Biochemist: Which surface of the target does the binder cover?

Structural biologist: A largely helical face, with its neighboring loops, on a Spo0A C-terminal domain-containing protein from Lachnospiraceae. The binder is a nanobody. Its modelled structures and binding outcomes all come from computation, and none has been measured.

Biochemist: Here are the sequences, each numbered sequentially rather than by an antibody scheme.

Target: MTLEEVLMEVHYLKSYKGYPCLVSCVKRVVEDETRLCEIRKRVYLPVAEEQGIKLQNLEKNLRTVRDVFQMRGGIKMLEKHLGGKHEFFIYPRELIEALADCITNE

Starting nanobody: QVQLQESGGGLVQAGGSLRLSCAGSGRFSSILVMAWFRQAPGKEREFVSSISLKKGKTVYRDSVKGRFTIARDNAANAVYLQMNSLKPEDTAVYYCAAWRGTRDGIYWGQGTQVTVSS

What does serine in place of the nanobody's Lys55 do?

Structural biologist: This CDR2 lysine has no lasting contact with the target. Yet predicted affinity falls sharply, and the model cannot place the candidate reliably. The contacts don't explain why.

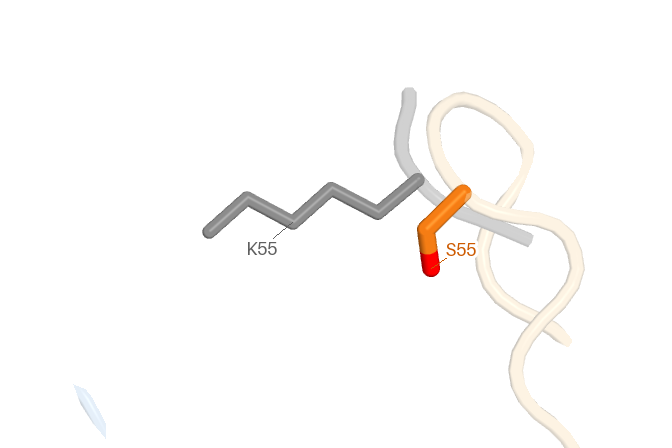
Serine in place of Lys55, with the old side chain gray and the new orange; target residues, blue in these close-ups, are too distant to appear. Dashes in these pictures mark polar contacts in a single prediction; some don't hold up in repeat predictions, and the text doesn't count them.

Biochemist: And tyrosine in place of Trp99?

Structural biologist: In CDR3, Trp99 lies against the target's Tyr12, Tyr16, Val68 and Arg72. The candidate is much less likely to bind, by the model, and has no dependable pose. In this version of the loop, the larger ring may be needed to span those residues.

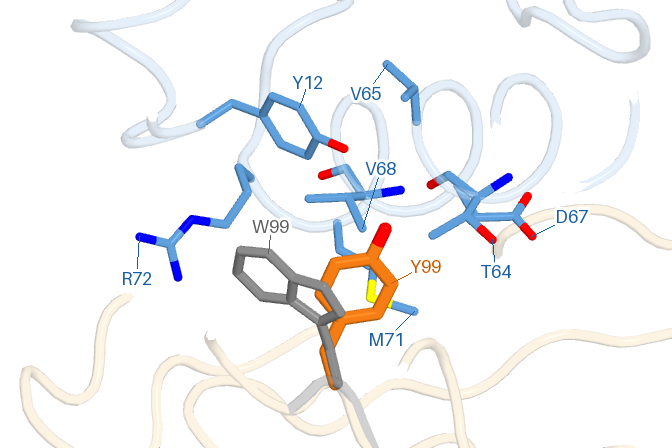
Tyrosine in place of Trp99, overlaid on the earlier pose, near target Tyr12, Val68 and Arg72.

Biochemist: What about valine in place of Ile106?

Structural biologist: This CDR3 isoleucine rests on the target's Thr64, Asp67 and Met71. The mutation is predicted to weaken binding greatly, leaving the pose uncertain. Being a carbon shorter, valine may leave a gap.

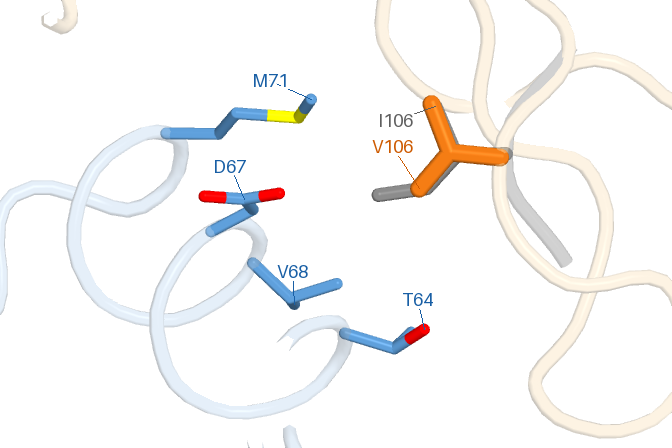
Valine in place of Ile106, overlaid on the earlier pose, near target Thr64, Asp67 and Met71.

Biochemist: Tyrosine in place of Asp104?

Structural biologist: Asp104, also in CDR3, touches the target's Tyr12 and Tyr16 and hydrogen-bonds to Tyr12 and the Gly18 backbone. The calculation strongly disfavors this candidate and finds no trustworthy pose. Losing those hydrogen bonds is a plausible cause.

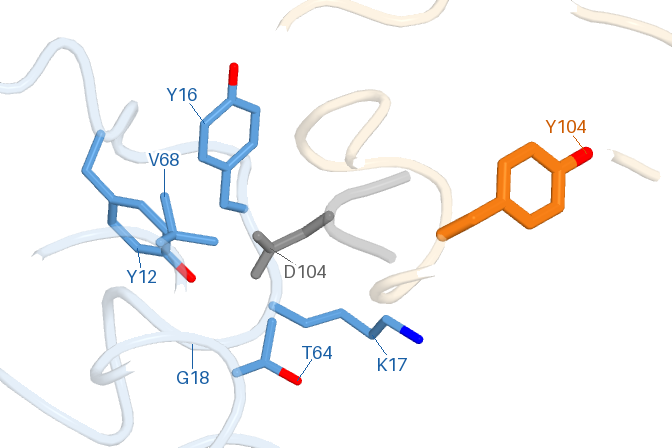
Tyrosine in place of Asp104, overlaid on the earlier pose, near target Tyr12, Tyr16 and Gly18.

Biochemist: How does aspartate in place of Arg100 fare?

Structural biologist: Arg100 sits in CDR3 without steadily touching the target. The mutation is predicted to strengthen binding, and we carry it forward as the best design so far. Asp100 makes no steady contact either, while the nanobody's Val33 loses the target's Arg72 and its Asp104 loses Tyr12. The contacts don't explain the gain, though reversing the charge might suit a surface bearing Lys17 and Arg72.

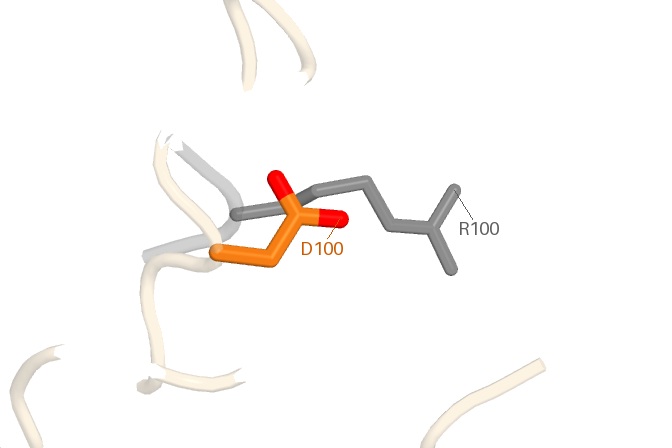
Aspartate in place of Arg100, with no target residue near enough to draw.

Biochemist: On that background, what about tryptophan in place of Asp104?

Structural biologist: Here Asp104 touches just the target's Lys17. Predicted affinity is about the same, so aspartate stays. Tryptophan meets the target's Lys17, Cys21 and Asn61, and its backbone hydrogen-bonds to Thr64. With the Tyr12 bond already absent, there may be less to lose.

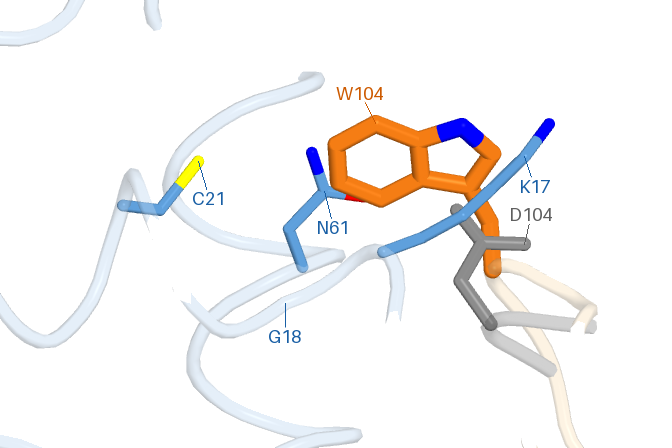
Tryptophan in place of Asp104, near target Lys17, Cys21 and Asn61.

Biochemist: Isoleucine in place of Val33?

Structural biologist: Val33, in CDR1, touches the target's Met71. The calculation has no real preference, and valine is retained. Isoleucine keeps that contact, and the nanobody's Ile106 also reaches Met71. There seems to be room for an extra carbon, but little reward.

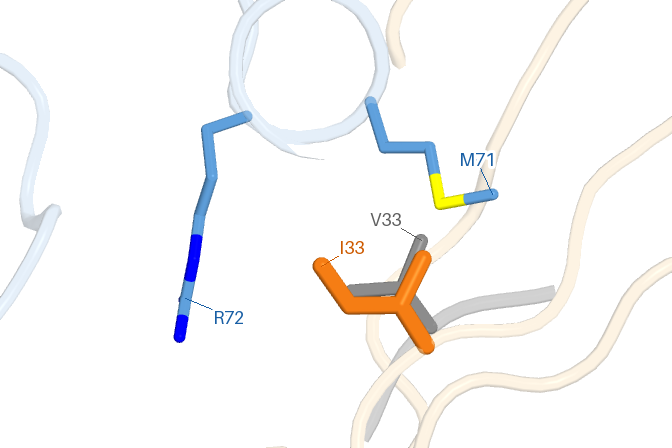
Isoleucine in place of Val33, near target Met71 and Arg72.

Biochemist: And isoleucine in place of Ala35?

Structural biologist: This CDR1 alanine also meets the target's Met71. The candidate is expected to be a far weaker binder, with no reliable pose. A branched side chain probably takes space the methionine needs.

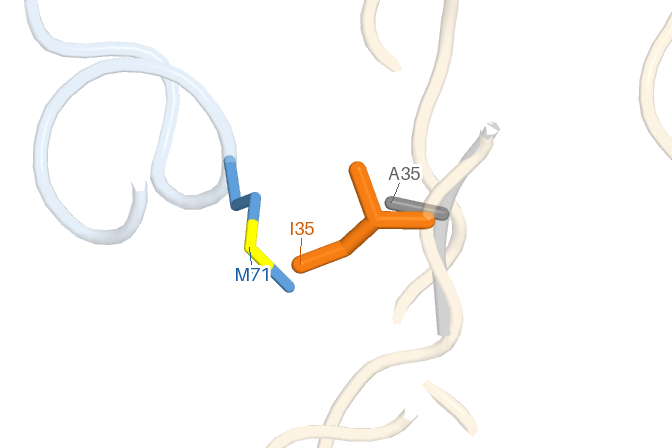
Isoleucine in place of Ala35, overlaid on the earlier pose, near target Met71.

Biochemist: What happens with arginine in place of Trp99?

Structural biologist: The tryptophan now contacts the target's Tyr16, Val68 and Arg72. Predicted affinity drops steeply, and the placement becomes uncertain. Arginine likely suits this spot poorly, trading an aromatic surface for a positive charge near the target's Arg72.

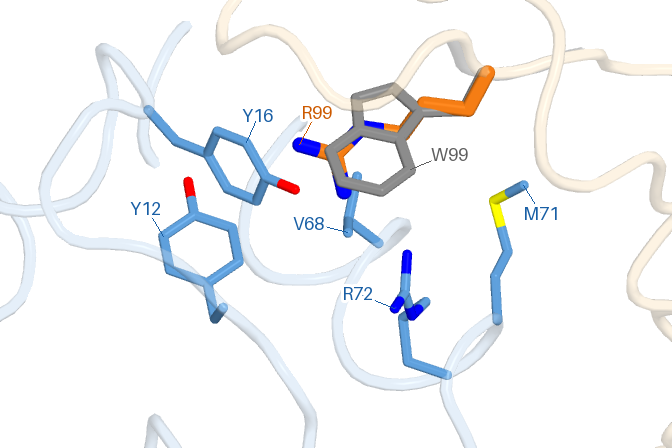
Arginine in place of Trp99, overlaid on the earlier pose, near target Tyr16, Val68 and Arg72.

Biochemist: Threonine in place of Ser50?

Structural biologist: Ser50, in CDR2, touches the target's Met71 and hydrogen-bonds to its backbone. The mutation is strongly disfavored by the calculation. Threonine keeps both interactions, but the pose shifts. The nanobody's Phe47 leaves the target's Met71 for Phe88, its Val59 loses Gly73, and its Arg45 gains a salt bridge to Asp67. The added methyl may disturb a tight fit.

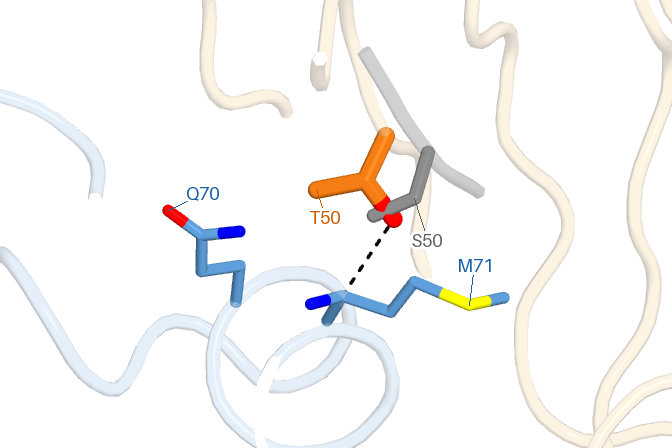
Threonine in place of Ser50, near target Gln70 and Met71.

Biochemist: What about tyrosine in place of Trp99, now with Asp100 present?

Structural biologist: The ring being replaced lies against the target's Tyr16, Val68 and Arg72. This time predicted affinity rises, making this the best design so far. Tyr99 touches only Val68, but the nanobody's Asp104 regains its contact and hydrogen bond with the target's Tyr12, although its Arg103 nears the like-charged Lys17. Only position 100 differs from the earlier tyrosine candidate, so Asp100 may let the loop settle around a smaller ring.

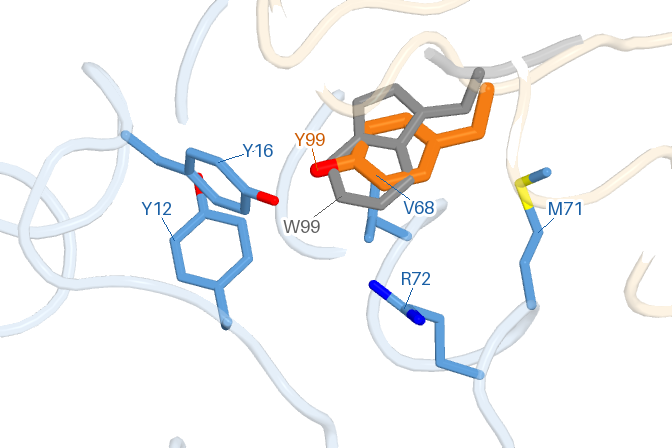
Tyrosine in place of Trp99, near target Tyr12, Tyr16, Val68 and Arg72.

Biochemist: Alanine in place of Ser50?

Structural biologist: The serine still hydrogen-bonds to the backbone of the target's Met71. By the model, this candidate is far less likely to bind and has no convincing pose. Alanine lacks the hydroxyl, so the bond presumably matters alongside size.

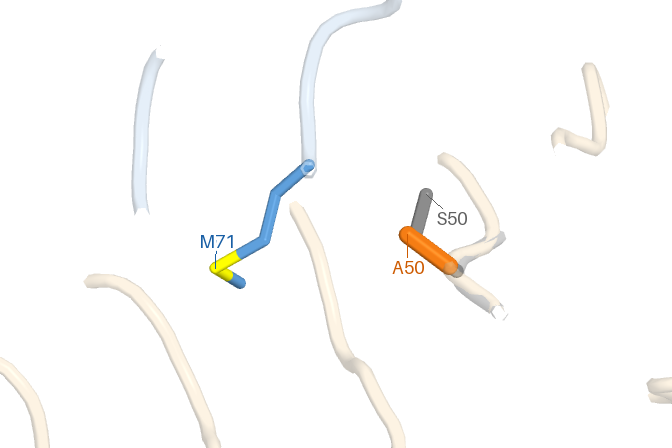
Alanine in place of Ser50, overlaid on the earlier pose, near target Met71.

Biochemist: And isoleucine in place of Gly105?

Structural biologist: This CDR3 glycine only grazes the target's Thr64. The candidate is expected to be a stronger binder and becomes the best design so far. Ile105 has no persistent target contact itself. The nanobody's Phe47 and Val59 take over from its Glu46 against the target's Phe88, Val59 leaves Gly73, and Arg103 moves away from the target's Lys17. Replacing flexible glycine may restrain the loop and ease that repulsion.

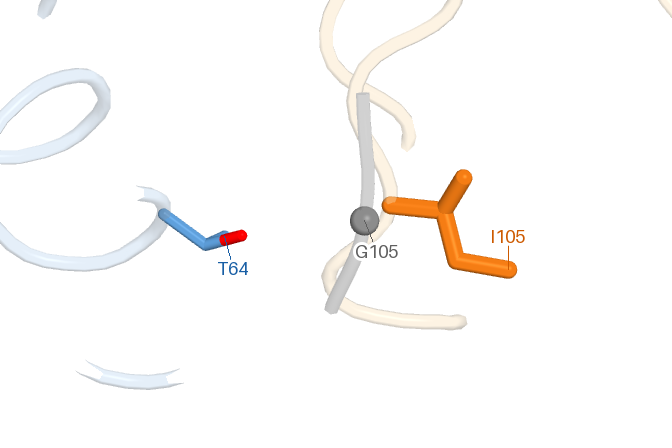
Isoleucine in place of Gly105, near target Thr64.

Biochemist: How about arginine in place of Ser50?

Structural biologist: Ser50 remains against the target's Met71, bonded to its backbone. The mutation is predicted to weaken binding considerably. Arginine still touches Met71 but bonds to the Gln70 backbone instead. The nanobody's Phe47 loses Met71 and its Asp104 loses the Tyr12 hydrogen bond, while its Glu44 gains a salt bridge to the target's Arg66. The long side chain probably unsettles the fit.

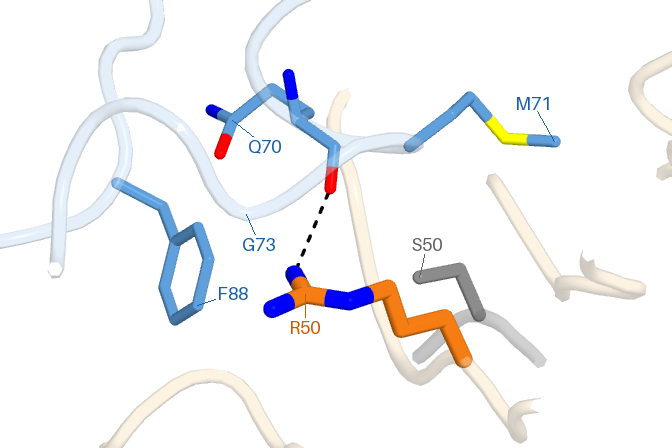
Arginine in place of Ser50, near target Gln70, Met71 and Phe88.

Biochemist: Glutamate in place of Asp104?

Structural biologist: Asp104 now touches the target's Tyr12 and Tyr16, with a hydrogen bond to Tyr12. Predicted affinity falls a long way. Glutamate keeps Tyr16 but trades Tyr12 for a bond to the Lys17 backbone, and the nanobody's Phe47 and Val59 lose the target's Phe88. The charge is unchanged, so reach seems to matter. Both costly replacements here remove an existing Tyr12 bond.

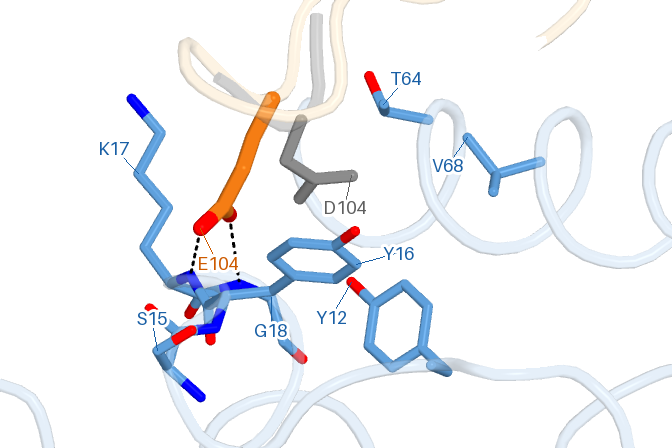
Glutamate in place of Asp104, near target Tyr12, Tyr16 and Lys17.

Biochemist: What does tryptophan in place of Ala35 do?

Structural biologist: Alanine's methyl sits against the target's Met71. The calculation heavily disfavors the candidate and cannot settle on a pose. As with isoleucine, crowding is the likely reason.

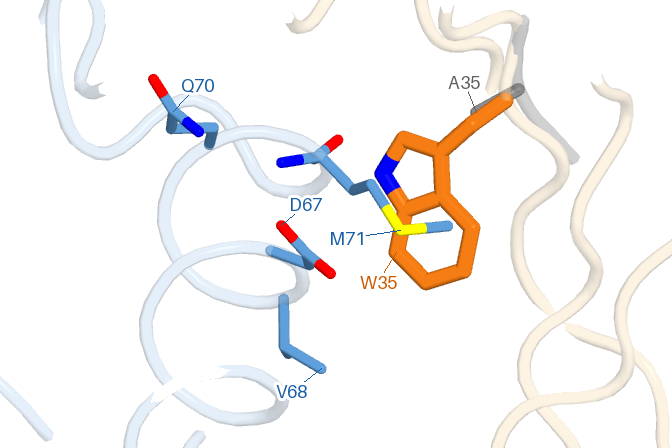
Tryptophan in place of Ala35, overlaid on the earlier pose, near target Asp67, Val68 and Met71.

Biochemist: Leucine in place of Val33?

Structural biologist: Valine again touches the target's Met71. Predicted binding is essentially unchanged, so valine stays. Leucine reaches both Met71 and Arg72, while the nanobody's Ile106 swaps the target's Val68 for Met71 and its Val59 swaps Phe88 for Gly73. These exchanges may simply cancel out.

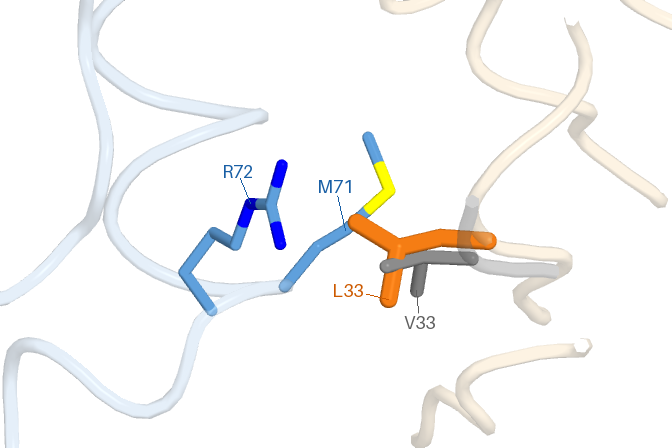
Leucine in place of Val33, near target Met71 and Arg72.

Biochemist: And tyrosine in place of Ile106?

Structural biologist: Ile106 now rests on the target's Asp67 and Val68. This is expected to be a much weaker binder. Tyrosine touches Thr64, Asp67 and Met71 and hydrogen-bonds to Asp67, but gives up Val68, and the nanobody's Val59 loses the target's Phe88. Taken with the valine result, this suggests isoleucine's shape matters more than an added bond.

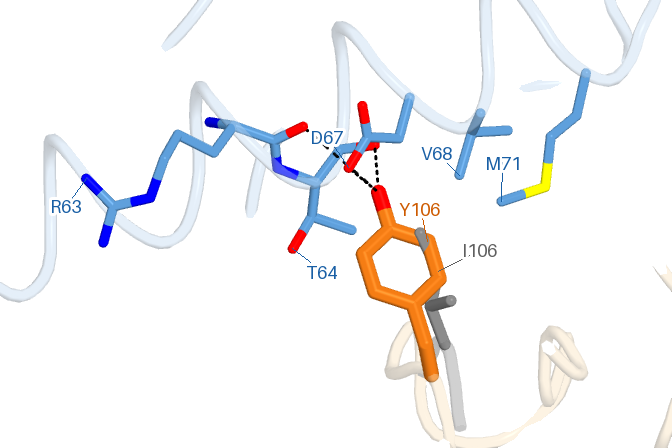
Tyrosine in place of Ile106, near target Thr64, Asp67, Val68 and Met71.

Biochemist: Tyrosine in place of Ala35?

Structural biologist: The alanine still contacts the target's Met71. Binding is much less likely, by the model, and no credible pose emerges. Again, there appears to be too little room.

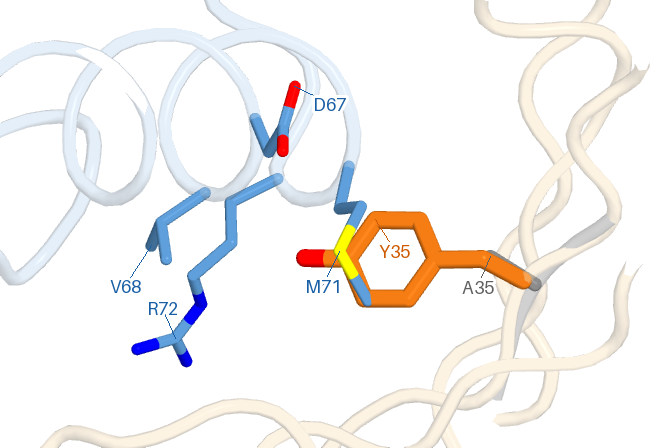
Tyrosine in place of Ala35, overlaid on the earlier pose, near target Val68, Met71 and Arg72.

Biochemist: Which design comes out best overall?

Structural biologist: The one combining Tyr99, Asp100 and Ile105, all in CDR3. It is predicted to bind far more strongly than the starting nanobody, and its interface is modelled with confidence.

Final nanobody: QVQLQESGGGLVQAGGSLRLSCAGSGRFSSILVMAWFRQAPGKEREFVSSISLKKGKTVYRDSVKGRFTIARDNAANAVYLQMNSLKPEDTAVYYCAAYDGTRDIIYWGQGTQVTVSS

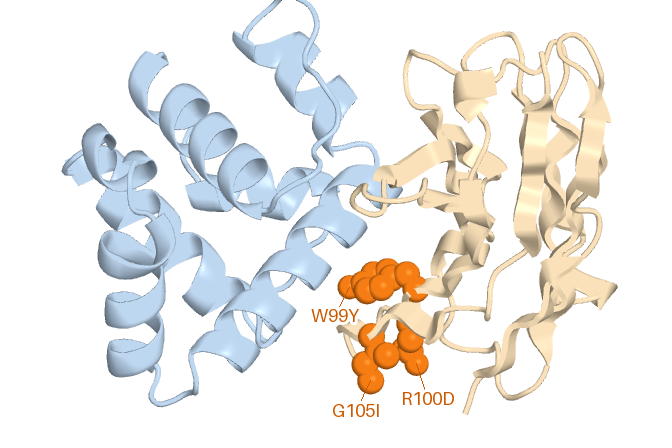
The whole final complex, with the target pale blue, the nanobody pale orange and the changed side chains as orange spheres.

Biochemist: So what does this target want from a binder?

Structural biologist: The predictions favor a snug enclosure for the target's Met71, built from the nanobody's Val33, Ala35, Phe37, Phe47 and Ser50. They favor tiny alanine at 35 and serine's small hydroxyl at 50, while 33 accepts valine, isoleucine or leucine. The nanobody's Phe47 and Val59 also cover the target's Phe88, although neither they nor Phe37 are varied here.

In CDR3, they favor an aromatic at 99 against the target's Val68, preferably tyrosine once Asp100 is present, a short aspartate at 104 bonding to Tyr12, and isoleucine at 106 against Asp67 and Val68. Asp100 and Ile105 appear to help indirectly. The calculation argues against bulk at 35 or 50, arginine at 99, resizing 106, and assuming that a residue without contacts, such as Lys55, is free to change.